Substitutions in a nanobody against a DUF7344 protein

The target is a DUF7344 domain-containing protein from Haloferacales.

Target sequence: MEQQTNSVTTSTALELLKNPCRKALLQQLILVEQQPVHLDHLIGLLPDGNSPEAQAQLKTELHHIHLPKLADADVIAYNQTDETISYRSTRKIEKLIDFIDTSL

Starting nanobody, numbered sequentially along the chain: QVQLQESGGGLVQPGGSLRLSCTASESLRSFFIMGWYRQISGKERELVARILTSSDVADYSDSVKGRFTITRDNTKNTVYLQMNSLKRGDTAVYYCNARTDDDDYDEDIWGQGTQVTVSS

The predicted pose of the binder on its target:
């Protein structure tokens, strides 16, 4: 077993990153120094969270769709009881984000 | 050897503004994350702001959120920290930091620091 370095397939990594919300979430998780981080903190950093109503919608989508997908791929650890998230350093995801942001 | 050169520090009154600059000796594309830390006298160095060098995505400590803005200009190999609404508690030595992304071998590169003093 690799030591916290993920072996996410290219197909899975691309699937995760094609959604703008998941990409934005990962960008923030890469930057946040203190982890685990509370979900509400991350919601405040995302571009779609610009009103209380938008934040509630976003939290619902994160909880039901995006966080499970990221956790299933072992890119994050999500503690649902505490509502905290830890990023699992994933070189392939980081390289793909960098490529998308500089070349596409 | 990669070097970071800070500038823009100085003496300012409370409520004032300063802009710090950090110029790298090579392309910002050589780094993954760049940022600003500060050391308040008698305390440990603390994060102020960080930015991904490939985008405008940034993160801030709670103490500076809404007042400070980190930006980058890749054509000048420079990262900036715009500091508005400065408070006496912002008095510190400010350090530029860059982190490489070379095969999980993370190496921090630090500037020499620039003093910011907020005093009436």
């Amino acid at each position: 077993m690799e030591q916290q370095t993920n072996s996410v397939t290219t197909s899975t990594a691309l699937e995760l990153l094609k959604n703008p919300c998941r990409k934005a979430l990962l960008q923030q998780l890469i930057l946040v120094e203190q982890q685990p981080v509370h979900l509400d903190h991350l919601i405040g950093l995302l571009p779609d969270g610009n009103s209380p109503e938008a934040q509630a919608q976003l939290k619902t989508e994160l909880h039901h769709i995006h966080l499970p997908k990221l956790a299933d791929a072992d890119v994050i650890a999500y503690n649902q009881t505490d509502e905290t998230i830890s990023y699992r350093s994933t070189r392939k995801i980081e390289k793909l984000i960098d490529f998308i942001d500089t070349s596409l | 050897q990669v070097q970071l050169q800070e500038s823009g520090g100085g003496l300012v009154q409370p409520g004032g503004s300063l802009r710090l600059s950090c110029t790298a000796s090579e392309s910002l594309r050589s780094f993954f994350i760049m940022g600003w830390y500060r050391q308040i006298s008698g305390k440990e160095r603390e994060l102020v702001a960080r930015i991904l060098t490939s985008s405008d995505v940034a993160d801030y400590s709670d103490s500076v959120k809404g007042r400070f803005t980190i930006t980058r200009d890749n054509t000048k190999n420079t990262v900036y920290l715009q500091m508005n609404s400065l408070k006496r508690g912002d008095t510190a030595v400010y350090y530029c930091n860059a982190r490489t992304d070379d095969d999980d071998y993370d190496e921090d590169i630090w500037g020499q620091g620039t003093q910011v003093t907020v005093s009436s």

All structures and binding effects described here are computed predictions, and none has been measured.

Problem: In the first trial, what does S54D do in the nanobody's CDR2 loop?

Solution: Predicted affinity falls. The original serine hydrogen bonds to target D98, and with aspartate the complex can no longer be modelled reliably. A hydroxyl can donate a hydrogen bond to an acid, whereas another carboxylate would likely repel it.

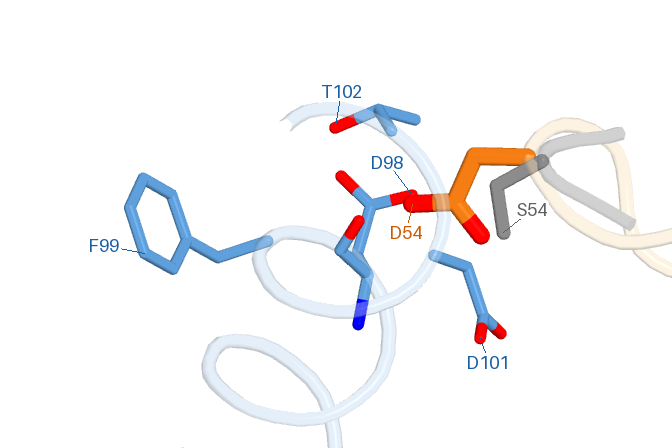
S54D is overlaid on the earlier pose near target D98, F99, D101 and T102, with the old side chain gray, the new one orange and target residues blue. Only one of the repeated predictions is pictured each time, with dashes for its possible hydrogen bonds; the description keeps to bonds found in a majority of the models.

Problem: How does F32Y+I51P+Y105E fare, with a substitution in each CDR?

Solution: Computed binding goes down sharply, and the nanobody's placement becomes uncertain. Binder F32 had rested against target I30 and E94, while binder I51 and Y105 only grazed target L31 and R91, respectively. Proline may distort the start of CDR2, but this trial cannot separate that from the other changes.

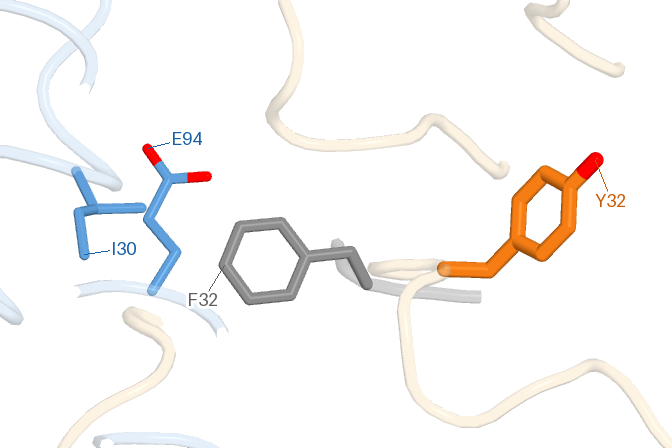
F32Y is overlaid on the earlier pose beside target I30 and E94.

Problem: What happens with F32S in CDR1?

Solution: The variant comes out behind in the prediction. Serine makes no lasting contact with the target, where phenylalanine lay against target I30 and E94. Binder R50 also stops packing against target L31, suggesting that the ring helps seat its neighbours as well as covering surface itself.

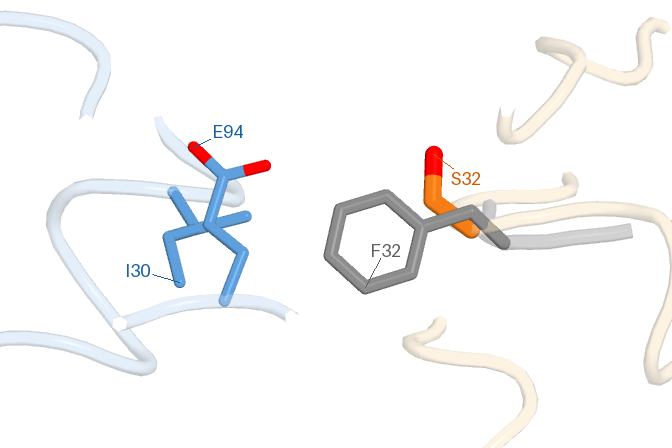
F32S is shown with target I30 and E94.

Problem: What is the effect of I33T+L52R+D101E, spread over the three CDRs?

Solution: It is predicted to be very damaging, and no dependable complex emerges. Binder I33 and L52 both lay against target L31, with L52 also meeting target Q27, while binder D101 formed salt bridges with target R91 and K95. Glutamate preserves that charge, so polar side chains around the target's leucine are the more plausible problem, though neither is tested alone.

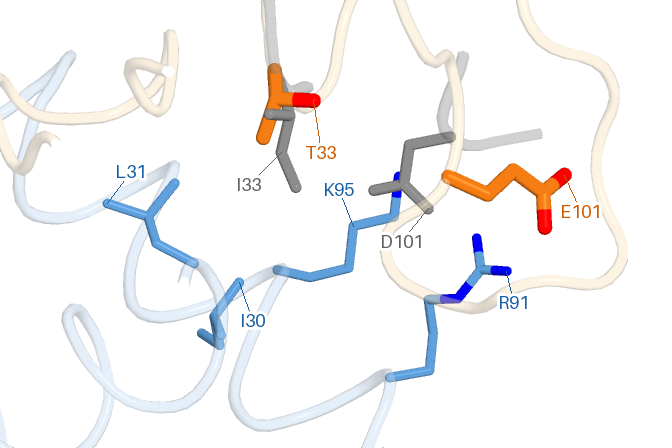
D101E and I33T are overlaid on the earlier pose with target I30, L31, R91 and K95.

Problem: How does the prediction respond to F32R in CDR1?

Solution: Computed binding goes down. Arginine might seem a partner for target E94, but it ends up near the positive charge of target R91, and the ring's packing against target I30 and E94 is gone. Since serine also does worse here, losing the ring may matter as much as adding the charge.

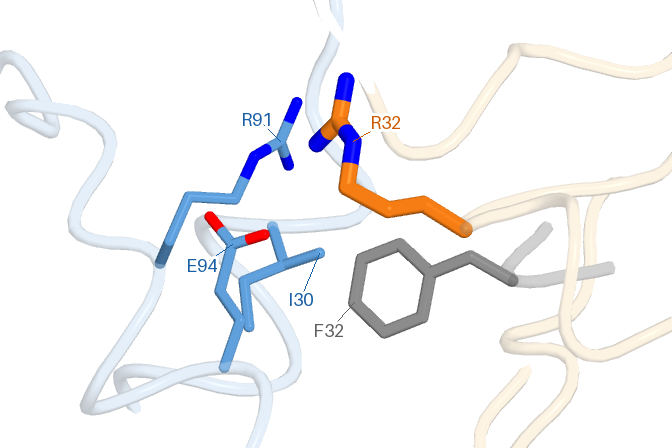
F32R is shown with target I30, R91 and E94.

Problem: What does D59L do at the end of CDR2?

Solution: Predicted affinity rises substantially. Aspartate lay against target L31 only, while leucine nestles among target L31, V32 and L45. A hydrocarbon side chain probably suits this hydrophobic patch because it can be buried without stripping water from a charge. Binder Y37 now meets target E33, and the backbone of binder A58 hydrogen bonds to target Q28, although binder V57 loses its packing with target L31. D59L is carried forward in the best design so far.

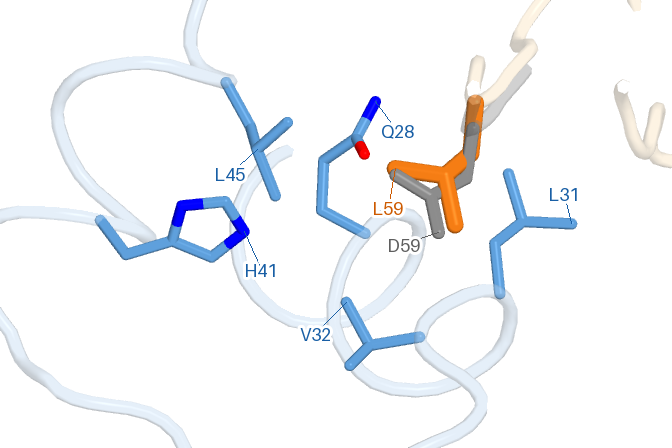
D59L is shown with target Q28, L31, V32, H41 and L45.

Problem: How does D102V in CDR3 affect the design?

Solution: It is predicted to be tolerated, with about the same binding. The aspartate only brushed target R91, and valine has no consistent partner, so this position seems to contribute little. The substitution is not kept.

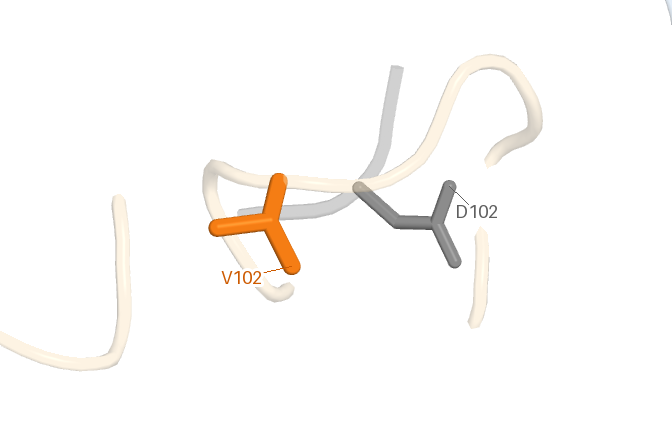
The nanobody is shown in close-up at D102V.

Problem: What follows from I33E in CDR1?

Solution: Predicted affinity falls steeply, and the model finds no convincing way to dock the nanobody. In the best design so far, binder I33 only skims target I30 and L31, so lost contact hardly explains the size of the effect. A charge may be costly beside these hydrophobic residues, or isoleucine may support the nanobody's own loops.

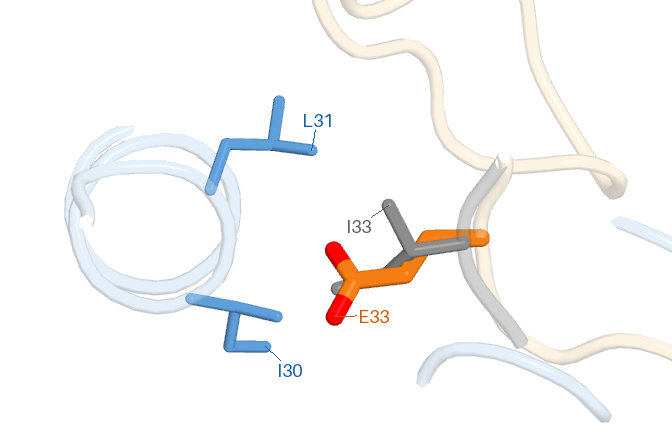
I33E is shown with target I30 and L31.

Problem: How does A58T+L59D+D102S, in CDR2 and CDR3, compare?

Solution: It comes out far behind in the prediction. The restored aspartate touches target L31 and V32 but misses target L45. Binder T58 lacks alanine's backbone hydrogen bond to target Q28, and binder S102 grazes target R91 much as aspartate did. Binder Y37 leaves target E33, and binder V57 returns to target L31. This largely undoes the contacts that came with D59L, making that reversal the likeliest cause.

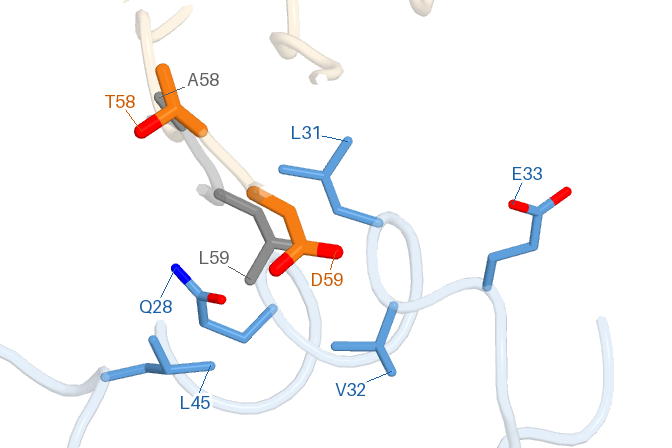
L59D and A58T are shown with target Q28, L31, V32, E33 and L45.

Problem: What is the result of I33R+V57E+A58P in CDR1 and CDR2?

Solution: Computed binding goes down heavily, leaving no trustworthy pose. Charges replace binder I33, near target I30 and L31, and binder V57, which leaned on target Q27. Proline also lacks an amide hydrogen and restricts the backbone where binder A58 bonded to target Q28. Any of these could be responsible.

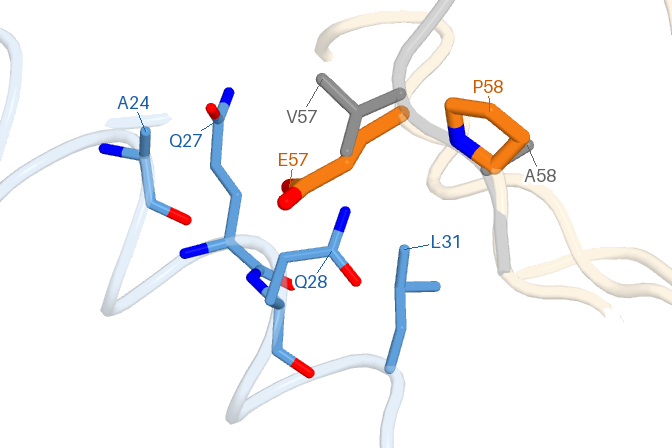
V57E and A58P are overlaid on the earlier pose with target A24, Q27, Q28 and L31.

Problem: What does F32I+R50L+L59K do across CDR1 and CDR2?

Solution: The combination is predicted to be severely damaging, and the binding arrangement is unresolved. It removes the ring from target I30 and E94, and leucine cannot reproduce binder R50's hydrogen bond to the backbone of target L31. Lysine also brings a charge to the position facing target L31, V32 and L45. The loss may well be shared.

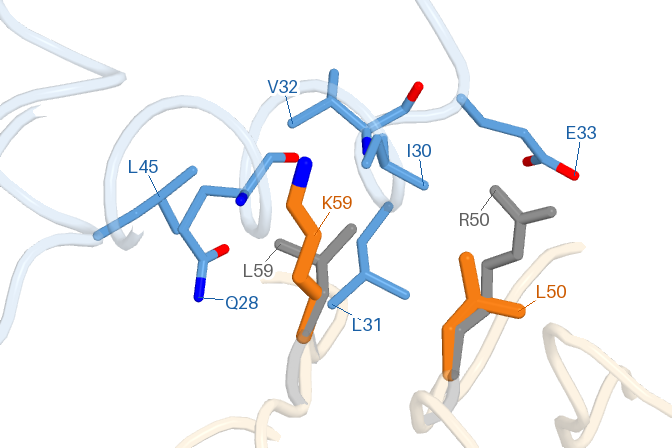
L59K and R50L are overlaid on the earlier pose with target Q28, I30, L31, V32, E33 and L45.

Problem: How does F32L+S54E+D101G fare, with one change in each CDR?

Solution: Predicted affinity falls a long way, and the nanobody docks differently. Binder L32 lies against target K92, K95 and L96 instead of I30 and E94. Binder E54 hydrogen bonds to target T10, where serine sat against target D98, and binder G101 cannot form aspartate's salt bridge with target R91. The new contacts belong to another pose and evidently do not make up for the old ones.

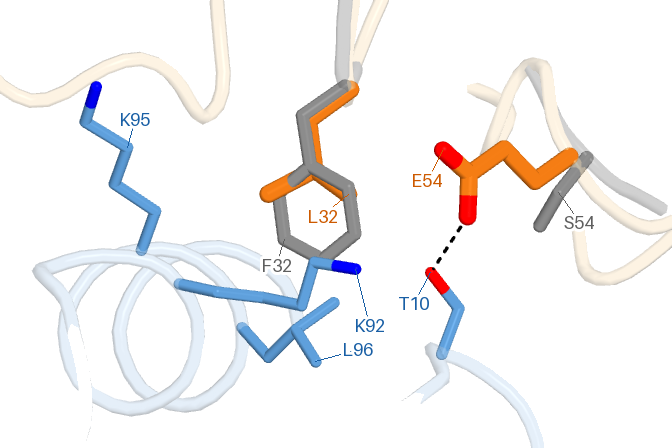
F32L and S54E are shown with target T10, K92, K95 and L96, with the old binder overlaid on the new pose.

Problem: What happens with R50F+L52F+D103W in CDR2 and CDR3?

Solution: Computed binding goes down markedly, with no credible complex to inspect. The new rings cannot replace binder R50's hydrogen bond to the backbone of target L31 or binder D103's salt bridge with target R91. Those losses could explain the result, so it says little about phenylalanine itself where binder L52 met target Q27 and L31.

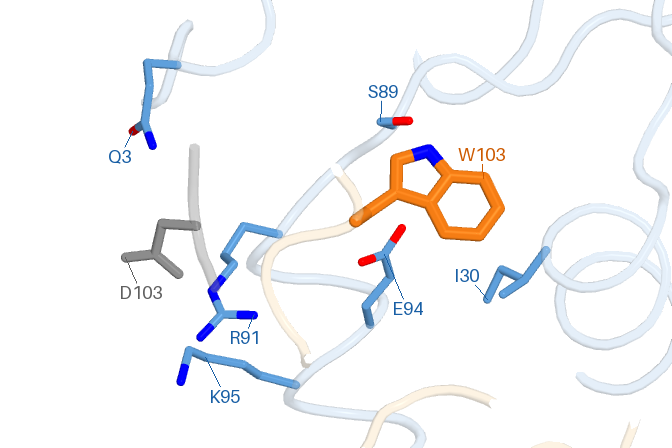
D103W is overlaid on the earlier pose with target S89, R91, E94 and K95 among the residues drawn.

Problem: What is the effect of F32G+L52D+A58L in CDR1 and CDR2?

Solution: The variant comes out well behind in the prediction and cannot be placed with confidence. Glycine removes the side chain covering target I30 and E94, and aspartate replaces the leucine against target Q27 and L31. Both plausibly weaken hydrophobic packing. The effect of extra bulk at binder position 58, whose backbone bonded to target Q28, remains unclear.

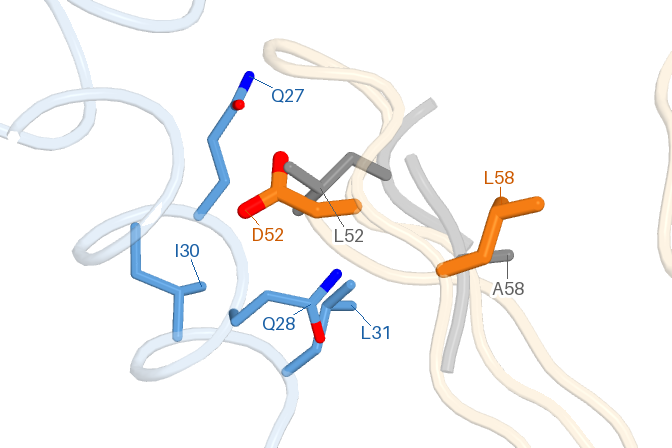
A58L and L52D are overlaid on the earlier pose with target Q27, Q28, I30 and L31.

Problem: How does I51M+L52W+D101Y, in CDR2 and CDR3, compare?

Solution: It is predicted to be advantageous. Tryptophan keeps leucine's contacts with target Q27 and L31, extends to target I30 and I97, and hydrogen bonds to the backbone of target Q27. Its broad ring and NH group seem well matched to this surface, although no trial isolates it. Binder M51 grazes target L31 as isoleucine did, and binder Y101 lies against target K95 in place of the salt bridge with target R91.

Elsewhere, binder R29 reaches target T102, while binder F32 loses its packing with target I30 and binder S55 with target D101. All three substitutions join the best design so far.

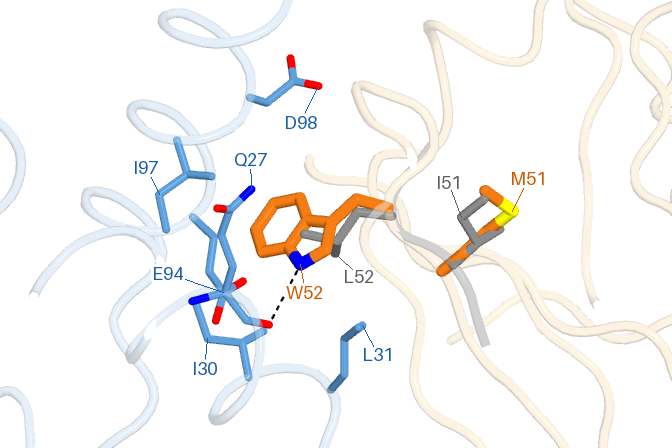
L52W and I51M are shown with target Q27, I30, L31, E94, I97 and D98.

Problem: What does R50F+W52I+S55R do within CDR2?

Solution: Predicted affinity falls drastically, and the pose is in doubt. Neither phenylalanine nor isoleucine can donate the hydrogen bonds that binder R50 and W52 made to the backbone of target L31 and Q27. Isoleucine also offers less surface to target I30 and I97. Binder S55 was only loosely in touch with target Q27 and D101, and arginine's effect there is unknown.

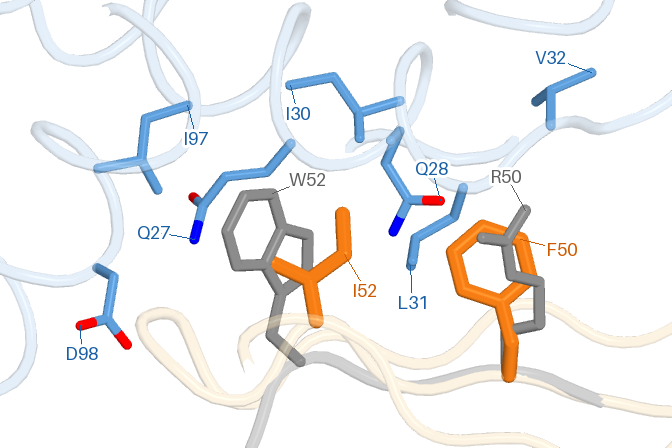
W52I and R50F are overlaid on the earlier pose with target Q27, I30, L31 and I97 among the residues drawn.

Problem: What comes of M51Y+S55Y+A58Y, also within CDR2?

Solution: Computed binding goes down greatly, which the contacts do not readily explain. Binder Y55 reaches much further than serine, hydrogen bonding to target K23, D101 and the backbone of I97. Binder Y51 still grazes target L31, and binder Y58 keeps the backbone bond to target Q28. However, binder R29 leaves target T102, and binder R99 sits near the like charge of target R91. The added rings may also strain the loop.

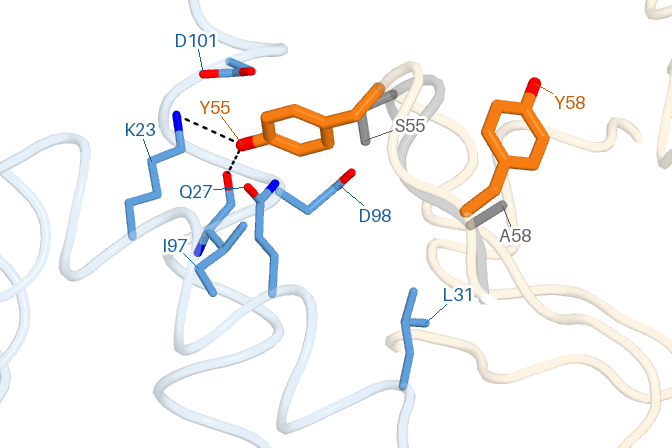
S55Y and A58Y are shown with target K23, Q27, L31, I97, D98 and D101.

Problem: How does R50K+T100S+Y101N fare in CDR2 and CDR3?

Solution: Predicted affinity rises. Lysine retains arginine's hydrogen bond to the backbone of target L31, packs against target L31 and E33, and adds a salt bridge with that glutamate. Binder S100 makes a backbone hydrogen bond to target R91, which threonine only brushed, while binder N101 gives up tyrosine's packing against target K95.

Binder F32 and D103 now engage target K95, through packing and a salt bridge respectively, and the backbone of binder Y105 bonds to target R91. Smaller side chains may let CDR3 settle closer, but the credit cannot be divided. All three substitutions are carried forward.

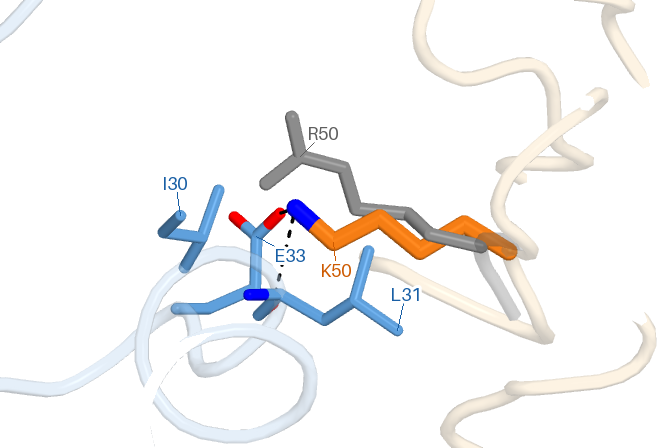
R50K is shown with target I30, L31 and E33.

Problem: What is the result of F32L+K50N+L59Q in CDR1 and CDR2?

Solution: It comes out behind in the prediction. Binder L32 keeps the ring's contact with target D98 but not with E94 or K95. Binder N50 still bonds to the backbone of target L31, yet loses the salt bridge with target E33, which binder Y37 also leaves. Binder Q59 gains a hydrogen bond to the backbone of target Q28 but misses target L45. The new bond apparently does not offset the lost packing and charge pairing.

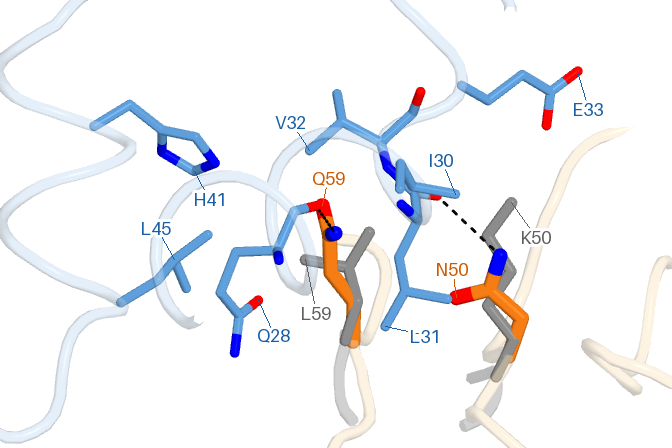
L59Q and K50N are shown with target Q28, L31, V32, E33 and L45 among the residues drawn.

The best design overall carries R50K+I51M+L52W+D59L+T100S+D101N. It comes out far ahead of the start in the prediction, with a confidently modelled interface.

Final sequence: QVQLQESGGGLVQPGGSLRLSCTASESLRSFFIMGWYRQISGKERELVAKMWTSSDVALYSDSVKGRFTITRDNTKNTVYLQMNSLKRGDTAVYYCNARSNDDDYDEDIWGQGTQVTVSS

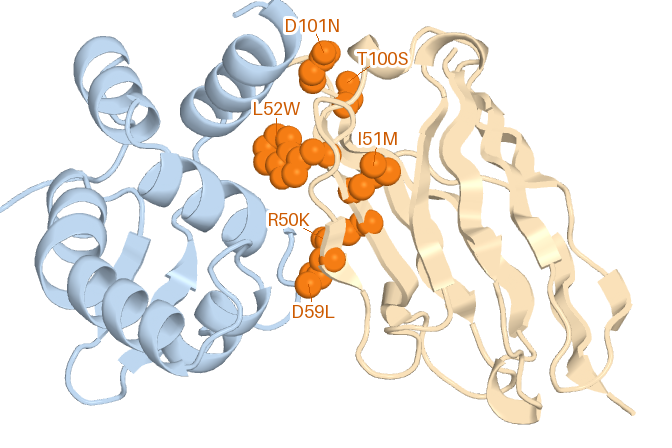
The whole final complex is shown with the target pale blue, the binder pale orange and side chains that differ from the start as orange spheres.

The predictions favor hydrophobic cover around target L31. The clearest case is leucine at binder position 59, reaching target V32 and L45 as well. The best design also has tryptophan at binder position 52, spanning target Q27 to I97, and keeps isoleucine at 33. Binder position 32 does best with phenylalanine among the residues tried, finishing against target E94, K95 and D98.

Around this core, the predictions favor well-placed polar partners. Lysine at binder position 50 serves both target E33 and the backbone of target L31, while binder Y37 bonds to target E33 and the backbone of binder A58 to target Q28. In CDR3, binder D103 pairs with target R91 and K95, and small polar residues at binder positions 100 and 101 accompany backbone bonds to target R91.

The predictions argue against an acid at binder positions 33, 54 or 59, and against serine or arginine at 32. Variants with proline in CDR2, a hydrophobic residue at 50 or several new tyrosines in CDR2 also have much weaker computed binding, although those substitutions appear only in combination.